Interface changes in a minibinder against methionine sulfoxide reductase MsrA

Target, peptide methionine sulfoxide reductase MsrA: MFSIAYARPLTLCVIAAASLGSASIQAQSNQAQPNQIQPNQTQSNAVATFAGGCFWCMEPPYDRQTGVISTRSGYTGGERENPTYQEIGRGDTGHAQAVEVIFNPEELSYAQLLEIFWYNVDPFAVDQQFCDVGTQYRSAIFYHDDKQRELAEATKAEIEQRFDREVATQIMPASEFWEAEEYHQAYYQKNPLRYRFYRHSCGRDNRLEEVWGEQAGGPTFQ

Starting minibinder, 94 residues: MSEEERRRLRRLAKRLTDELRRRFIRRFMEMPEPESPDDFIEEVERIFLRTFLDILAEVAENPENARAWPFLVEDAERMWEEAIRFLERVMEEQ

Folding the sequences together gives this model.
């Protein structure tokens, strides 16, 4: 019986078989809104869309970049209209959890966004990312034009050559982006303790280091 | 116990521990936002304990697999100790 101070509940549970009541917690869900491009943009902003598993974890690496105007978390790539987080969680909507990135291409290139993307995903995981299993947690790049598609395909091919392995990440045309419930937006800022515990317990950073080494987590571009 | 049987039970315990982690994280993601750090730790502990008990009950339904129980307990205790140590570190940074 080592280090029992923290493990006492588990030891007592095994011996006493005591059970705790559980509260079923159902997240309050709001329907996601359709993706819109604001007609009144004052600069030549561009849009990129990436799925890398849980969108709580995919928002921070983009939010810290100079040249990113805004991010939002949502659902895309499927056919279900007005999906909720709970519906997505069932894994049968066809949607992936994704982050939409609005950026100034004069300050941050799409090639740089792709670099951030790859170093924040497991490129070999099929219909999952880290501890999150299901097609809603697949990795994917949703391209908005032919130049984005070409760059995405080129980086995928480079990774396949680097590892001598097939990359599971899908490259798909962008479609309707359904904004996730406000609770999910900027989650890492609103709920830092819960976010950090989830990210640690899921093993995301350990796996990223296994795959990418020192590149894991991606750079911060000035 | 033969070395082969010990290896089989150890592999089973690893699969069950991976399942424990997965179920625990899913339930953790569904919990309500707690009012205080102490309430947060209590709720995390409750969810972990319930999840562990569910898996123990499932293992007990198959007598051939029940012998993995000590390995599963050992793995679960280690997982919980690591989780709590991490939580304490994060909370001290605040």
């Amino acid at each position: 019986m080592f280090s029992i101070a923290y493990a006492r509940p588990l030891t007592l549970c095994v011996i006493a078989a005591a059970s705790l009541g559980s509260a079923s917690i159902q997240a309050q869900s709001n329907q996601a809104q359709p993706n819109q491009i604001q007609p009144n943009q004052t600069q030549s902003n561009a849009v990129a869309t990436f799925a890398g598993g849980c969108f709580w974890c995919m928002e921070p690496p983009y939010d810290r970049q100079t040249g990113v105007i805004s991010t939002r978390s949502g659902y895309t790539g499927g056919e279900r209209e007005n999906p909720t987080y709970q519906e997505i969680g069932r894994g049968d909507t066809g949607h992936a959890q994704a982050v939409e990135v609005i950026f100034n291409p004069e300050e941050l290139s799409y090639a740089q966004l792709l670099e951030i993307f790859w170093y924040n995903v497991d490129p070999f995981a099929v219909d999952q990312q880290f501890c999150d299993v299901g097609t809603q947690y697949r990795s994917a790049i949703f391209y908005h034009d032919d130049k984005q598609r070409e760059l995405a395909e080129a980086t995928k091919a480079e990774i396949e050559q680097r590892f001598d392995r097939e990359v599971a990440t899908q490259i798909m045309p962008a479609s309707e982006f359904w904004e996730a419930e406000e609770y999910h937006q900027a989650y890492y800022q609103k709920n830092p303790l819960r976010y950090r515990f989830y990210r640690h317990s899921c093993g995301r950073d350990n796996r990223l280091e296994e795959v990418w080494g020192e590149q894991a987590g991606g750079p911060t571009f000035q | 116990m033969s070395e082969e049987e010990r290896r089989r039970l150890r592999r089973l315990a690893k699969r069950l521990t991976d399942e424990l982690r997965r179920r625990f994280i899913r339930r953790f993601m569904e919990m309500p936002e707690p009012e205080s750090p102490d309430d947060f730790i209590e709720e995390v502990e409750r969810i972990f304990l319930r999840t562990f008990l569910d898996i123990l009950a499932e293992v007990a339904e198959n007598p051939e697999n029940a012998r993995a129980w000590p390995f599963l307990v050992e793995d679960a205790e280690r997982m919980w100790e690591e989780a709590i140590r991490f939580l304490e570190r994060v909370m001290e940074e605040q």

The starting design was modelled against the target helix that carries L193, R194, R196, F197, Y198, H200 and S201. Binder residues F24, F28, F40, V44, A83, F86 and L87 surrounded target F197. Binder helix 1 also reached target W56 and C131, while helices 2 and 3 met the target's N-terminal helix around L10. All structures and binding effects described here were computed, not measured. Each mutant was made from, and compared with, the best design so far, called the baseline.

Mutant 1. E33Q replaced a loop glutamate that formed a salt bridge with target R194, and L53M replaced a helix 2 leucine that grazed target C13. The predicted effect was neutral, and neither change was kept. Q33 still lay against R194, while M53 had no stable contact, suggesting that the salt bridge was dispensable.

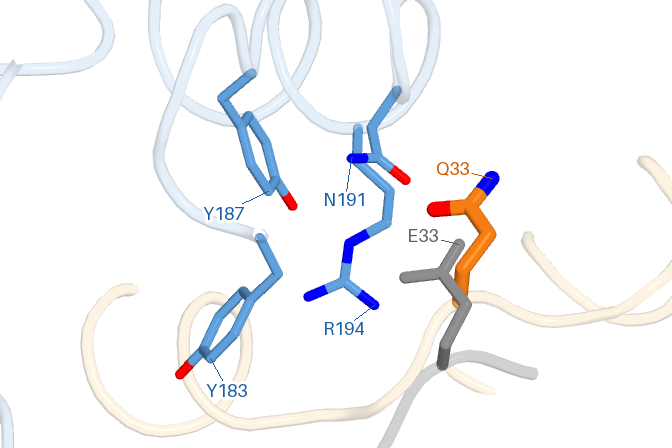
E33Q (old side chain gray, new orange) is shown with target Y183, Y187, N191 and R194 (blue). Here and below, any dashes link polar atoms that lie close in one sampled model; the text follows the consensus of the predictions, so the two can differ.

Mutant 2. A83M lengthened a helix 3 side chain that rested against target F197. The mutant scored far above the baseline and replaced it. M83 kept the F197 contact and also reached target S201. Its flexible, nonpolar chain probably filled space that alanine had left empty.

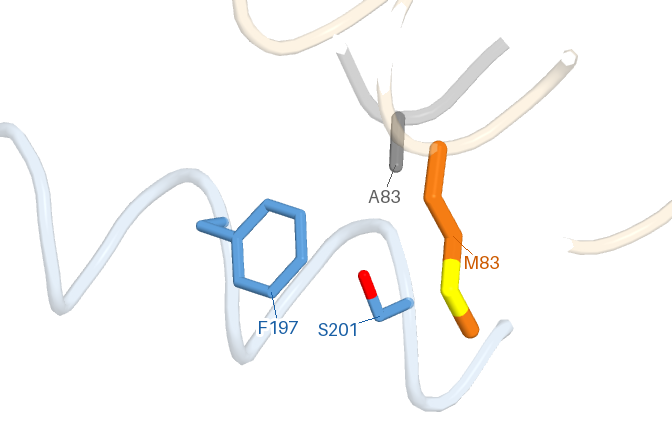
A83M is shown with target F197 and S201.

Mutant 3. R26E reversed a charge on helix 1 at a position with no stable target contact. The mutant was expected to be a weaker binder and was dropped. E26 made no lasting contact either, but the binder shifted, separating its F52 from target V14 and its E77 from target L10. The local contacts did not explain why.

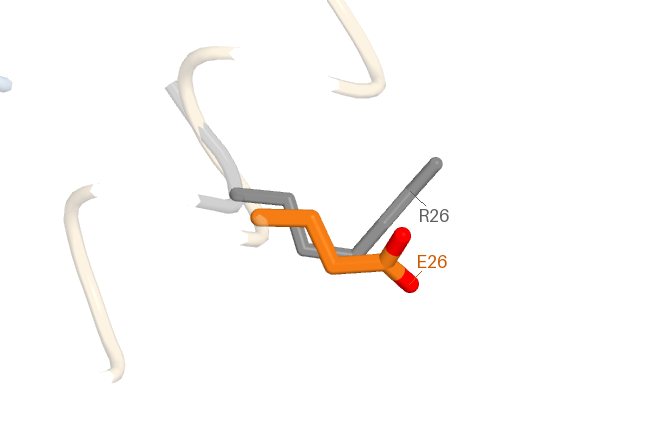
R26E is shown, with no target residue close enough to draw.

Mutant 4. E88R replaced a helix 3 glutamate that lay against target I4. It scored level with the baseline and was not kept. R88 did not engage the target, and the shifted binder lost contacts with target L10, C13 and Y183, apparently at little cost.

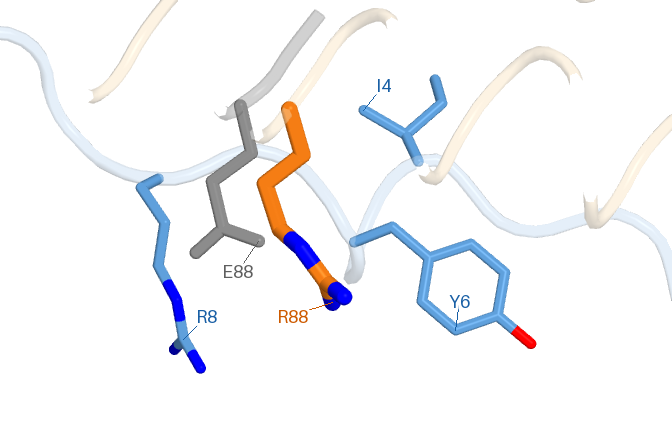
E88R is shown with target I4, Y6 and R8.

Mutant 5. R21K and R22E altered neighbouring arginines on helix 1. R21 had hydrogen-bonded to the backbone of target S201, and R22 had brushed target C131 and V133. The predicted effect was strongly negative, and both were discarded. The new residues preserved those contacts, but the binder moved and lost hydrogen bonds to target R194 and Y183. Placing an acid near target D132 may have been unfavorable, although neither change was tested alone.

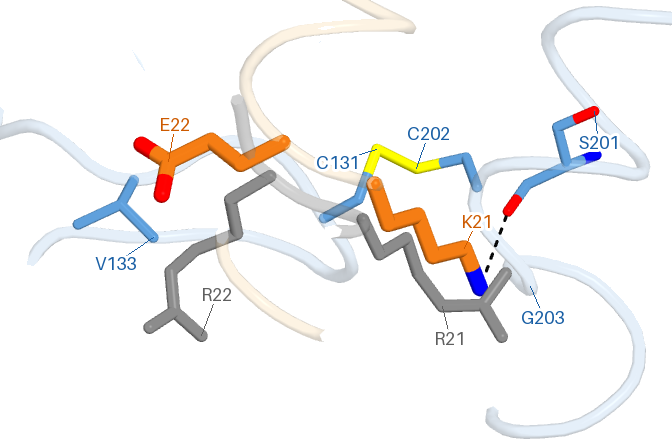
R21K and R22E are shown with target C131, V133, S201, C202 and G203.

Mutant 6. P32A removed a loop proline that touched target Q26. Predicted binding was about the same, so proline stayed. A32 lightly touched target R194, and contacts with target L10, C13 and V14 were lost, again suggesting some tolerance along the target's N-terminal helix.

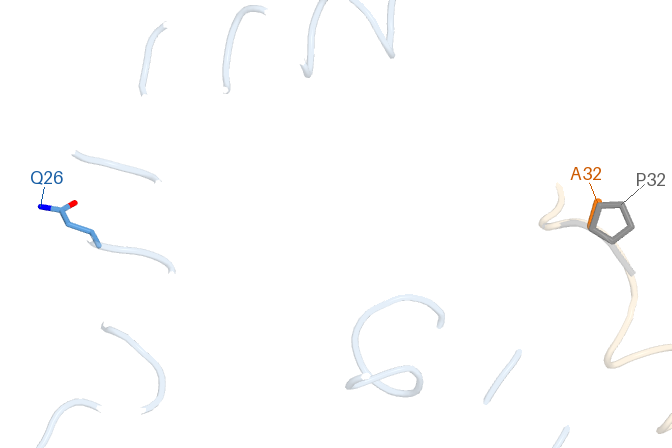
P32A is shown with target Q26.

Mutant 7. M29K and E30R changed the end of helix 1. M29 had packed against target W56 and Y198, with a backbone hydrogen bond to target R194, which E30 only grazed. The mutant was expected to be a stronger binder and became the baseline. K29 kept the aromatic packing and traded the backbone bond for a salt bridge to target D132 and a hydrogen bond to target Y137. Lysine plausibly suited this site by offering both a hydrocarbon stem and a charged tip. R30 had no stable contact, but its contribution could not be excluded.

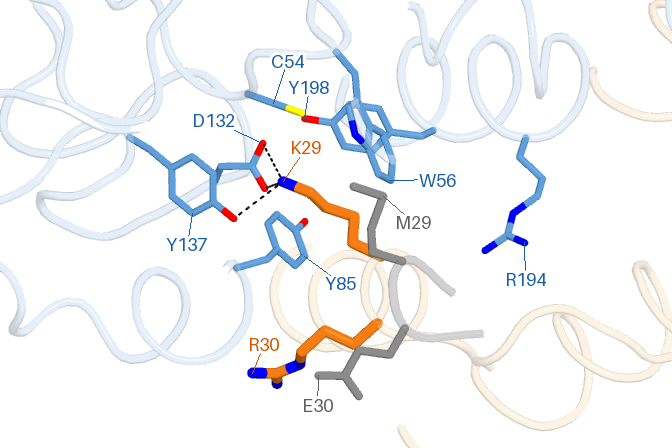
M29K and E30R are shown with target residues including W56, D132, Y137, R194 and Y198.

Mutant 8. I25M changed a helix 1 residue nestled against target C131, Y198 and S201, while M83Y changed the methionine on target F197 and S201. The pair scored far below the baseline and was rejected. Both new residues kept the same partners, but the binder shifted and its L87 left target L193. A rigid tyrosine ring or the loss of isoleucine's branched shape may have spoiled the fit; the contacts did not settle which.

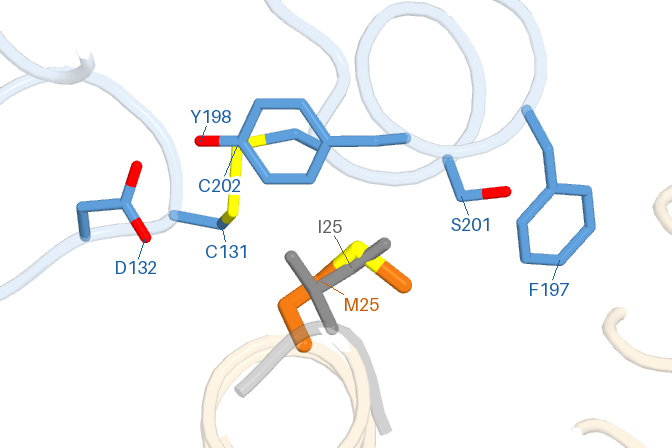
I25M is shown with target C131, D132, F197, Y198, S201 and C202.

Mutant 9. L49E altered a helix 2 residue with no stable contact in this baseline, and F86W enlarged a helix 3 ring lying on target R196, F197 and H200. The predicted effect was neutral, and the baseline stood. E49 stayed clear of the target, while W86 kept the packing and added a hydrogen bond to H200. Contacts lost elsewhere, with target C131 and L193, may have offset any benefit.

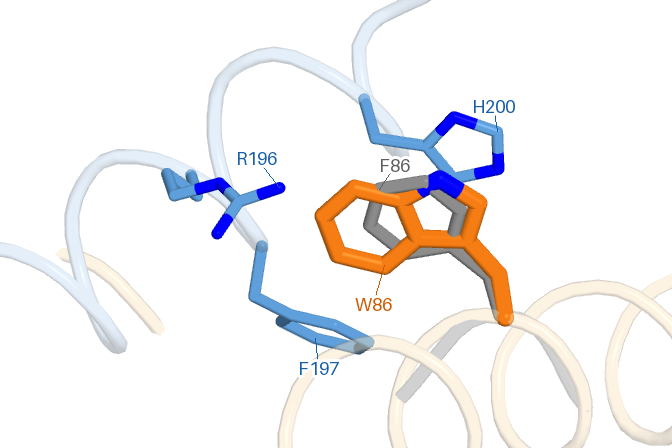
F86W is shown with target R196, F197 and H200, the old binder overlaid on the new pose.

Mutant 10. E92K reversed a charge near the end of helix 3, where the glutamate had no lasting target contact. The mutant scored about even with the baseline and was set aside. K92 found no partner either, consistent with an exposed position, although binder F86 slipped off target F197.

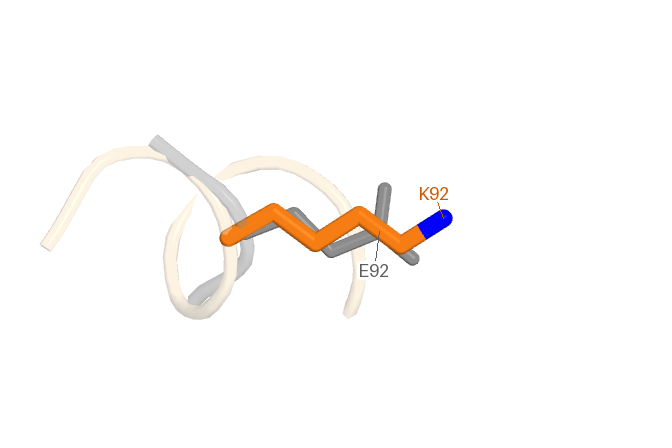
E92K is shown with the old binder overlaid on the new pose and no target residue near enough to draw.

Mutant 11. F24Q put a polar amide in place of a helix 1 ring that packed against target F197. The mutant was expected to be a much weaker binder, and F24 was retained. Q24 hardly reached F197, and in the shifted complex binder R21 and M83 lost their contacts with target S201. New packing on target R194 and F197 evidently did not compensate. The ring probably helped seat the whole interface.

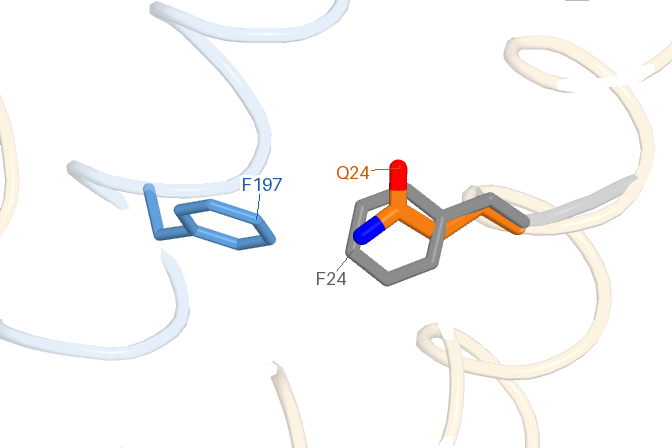
F24Q is shown with target F197, the old binder overlaid on the new pose.

Mutant 12. R22S and E82D shortened side chains on helices 1 and 3. R22 had rested on target V133, and E82 had both packed against and hydrogen-bonded to target H200. The predicted effect was positive, and both changes entered the baseline. S22 formed a hydrogen bond to the backbone of target C131, while D82 kept the bond to H200. A small hydroxyl group may have fitted this target loop better than arginine did, though the two changes were not separated.

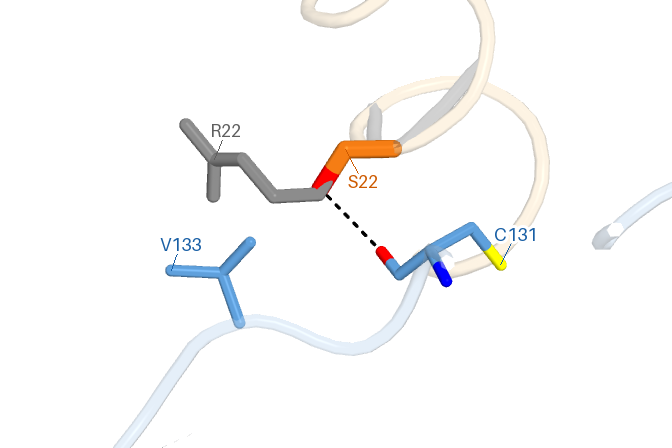
R22S is shown with target C131 and V133, the old binder overlaid on the new pose.

Mutant 13. R26E was made again, in a baseline where R26 still lacked a stable contact. It scored level with that baseline and was not kept. E26 grazed target G89, and binder E88 gained packing and a hydrogen bond with target A7. The penalty seen in mutant 3 therefore seemed to depend on the surrounding sequence.

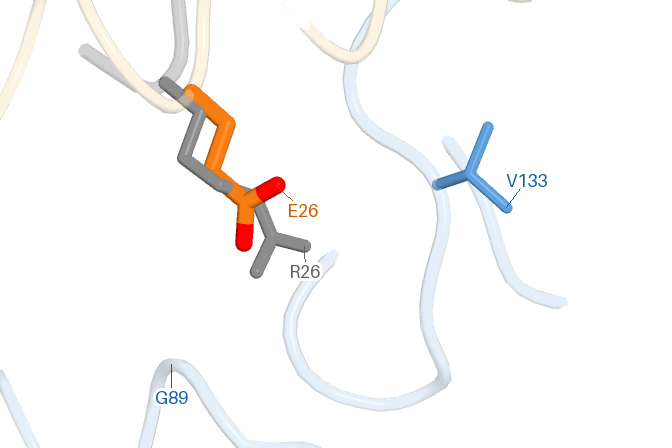
R26E is shown with target G89 and V133.

Mutant 14. S22A removed the hydroxyl from the serine bonded to the backbone of target C131, and E45K reversed a helix 2 charge with no stable contact. The mutant scored below the baseline and was dropped. A22 only brushed C131, K45 stayed off the target, and binder L87 lost target L193. The missing hydrogen bond was a likely cause, although E45K may have contributed.

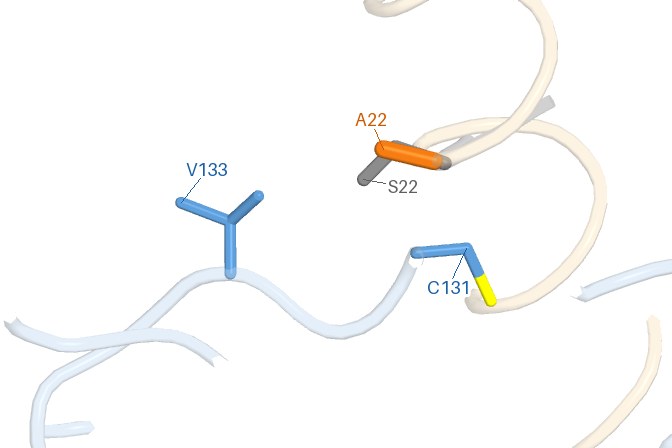
S22A is shown with target C131 and V133.

Mutant 15. R26E, at the same unengaged position, was combined with V90E, which replaced a helix 3 valine lying on target L193 and R196. Predicted binding was essentially unchanged, and neither was adopted. E26 again grazed target G89. E90 left L193 and formed a salt bridge with R196 while binder E93 lost its own, so one ion pair probably just replaced another.

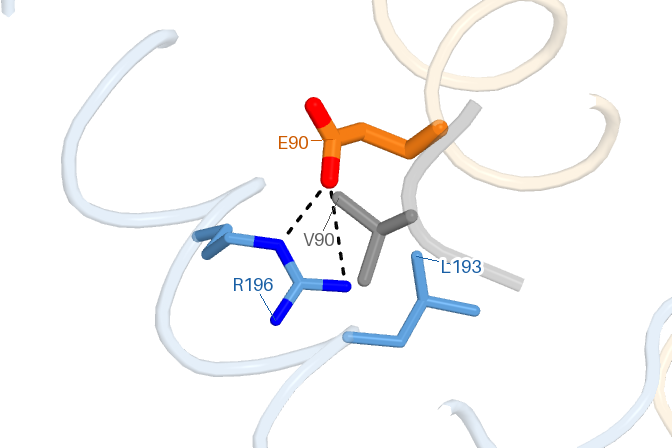
V90E is shown with target L193 and R196.

The best design was mutant 12, which carried R22S, M29K, E30R, E82D and A83M. It scored far above the starting design, and its interface was predicted with confidence.

Final sequence: MSEEERRRLRRLAKRLTDELRSRFIRRFKRMPEPESPDDFIEEVERIFLRTFLDILAEVAENPENARAWPFLVEDAERMWEDMIRFLERVMEEQ

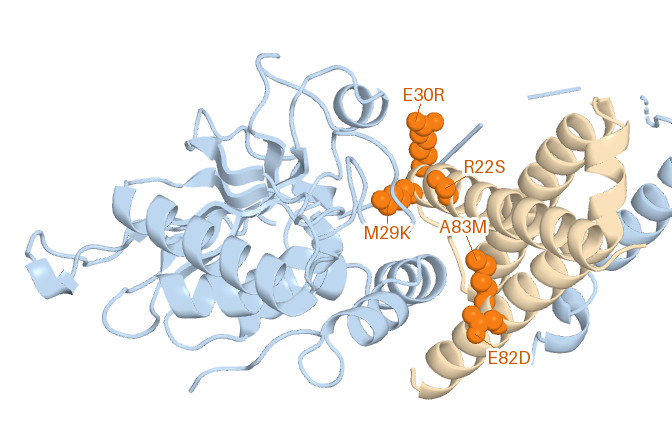
The final complex is shown with the target pale blue, the binder pale orange and the side chains that differ from the start as orange spheres.

Overall, the predictions favored a close nonpolar fit around target F197. The clearest preferences were phenylalanine over glutamine at binder position 24 and methionine over alanine at 83. Binder F28, V44 and L87 also lined this cluster but were never varied, and position 86 accommodated either phenylalanine or tryptophan.

Around that core, the favored design had K29 reaching past target W56 and Y198 to D132 and Y137, and S22 bonded to the backbone of target C131. It also had R21 bonded to the backbone of target S201 and an acid at 82 facing target H200. Support for these polar residues came only from paired changes.

The predictions argued against F24Q, I25M with M83Y, R21K with R22E, and S22A with E45K. They gave no reason to reverse charges at binder positions 26, 88 or 92, or to add a polar contact at the expense of an existing one.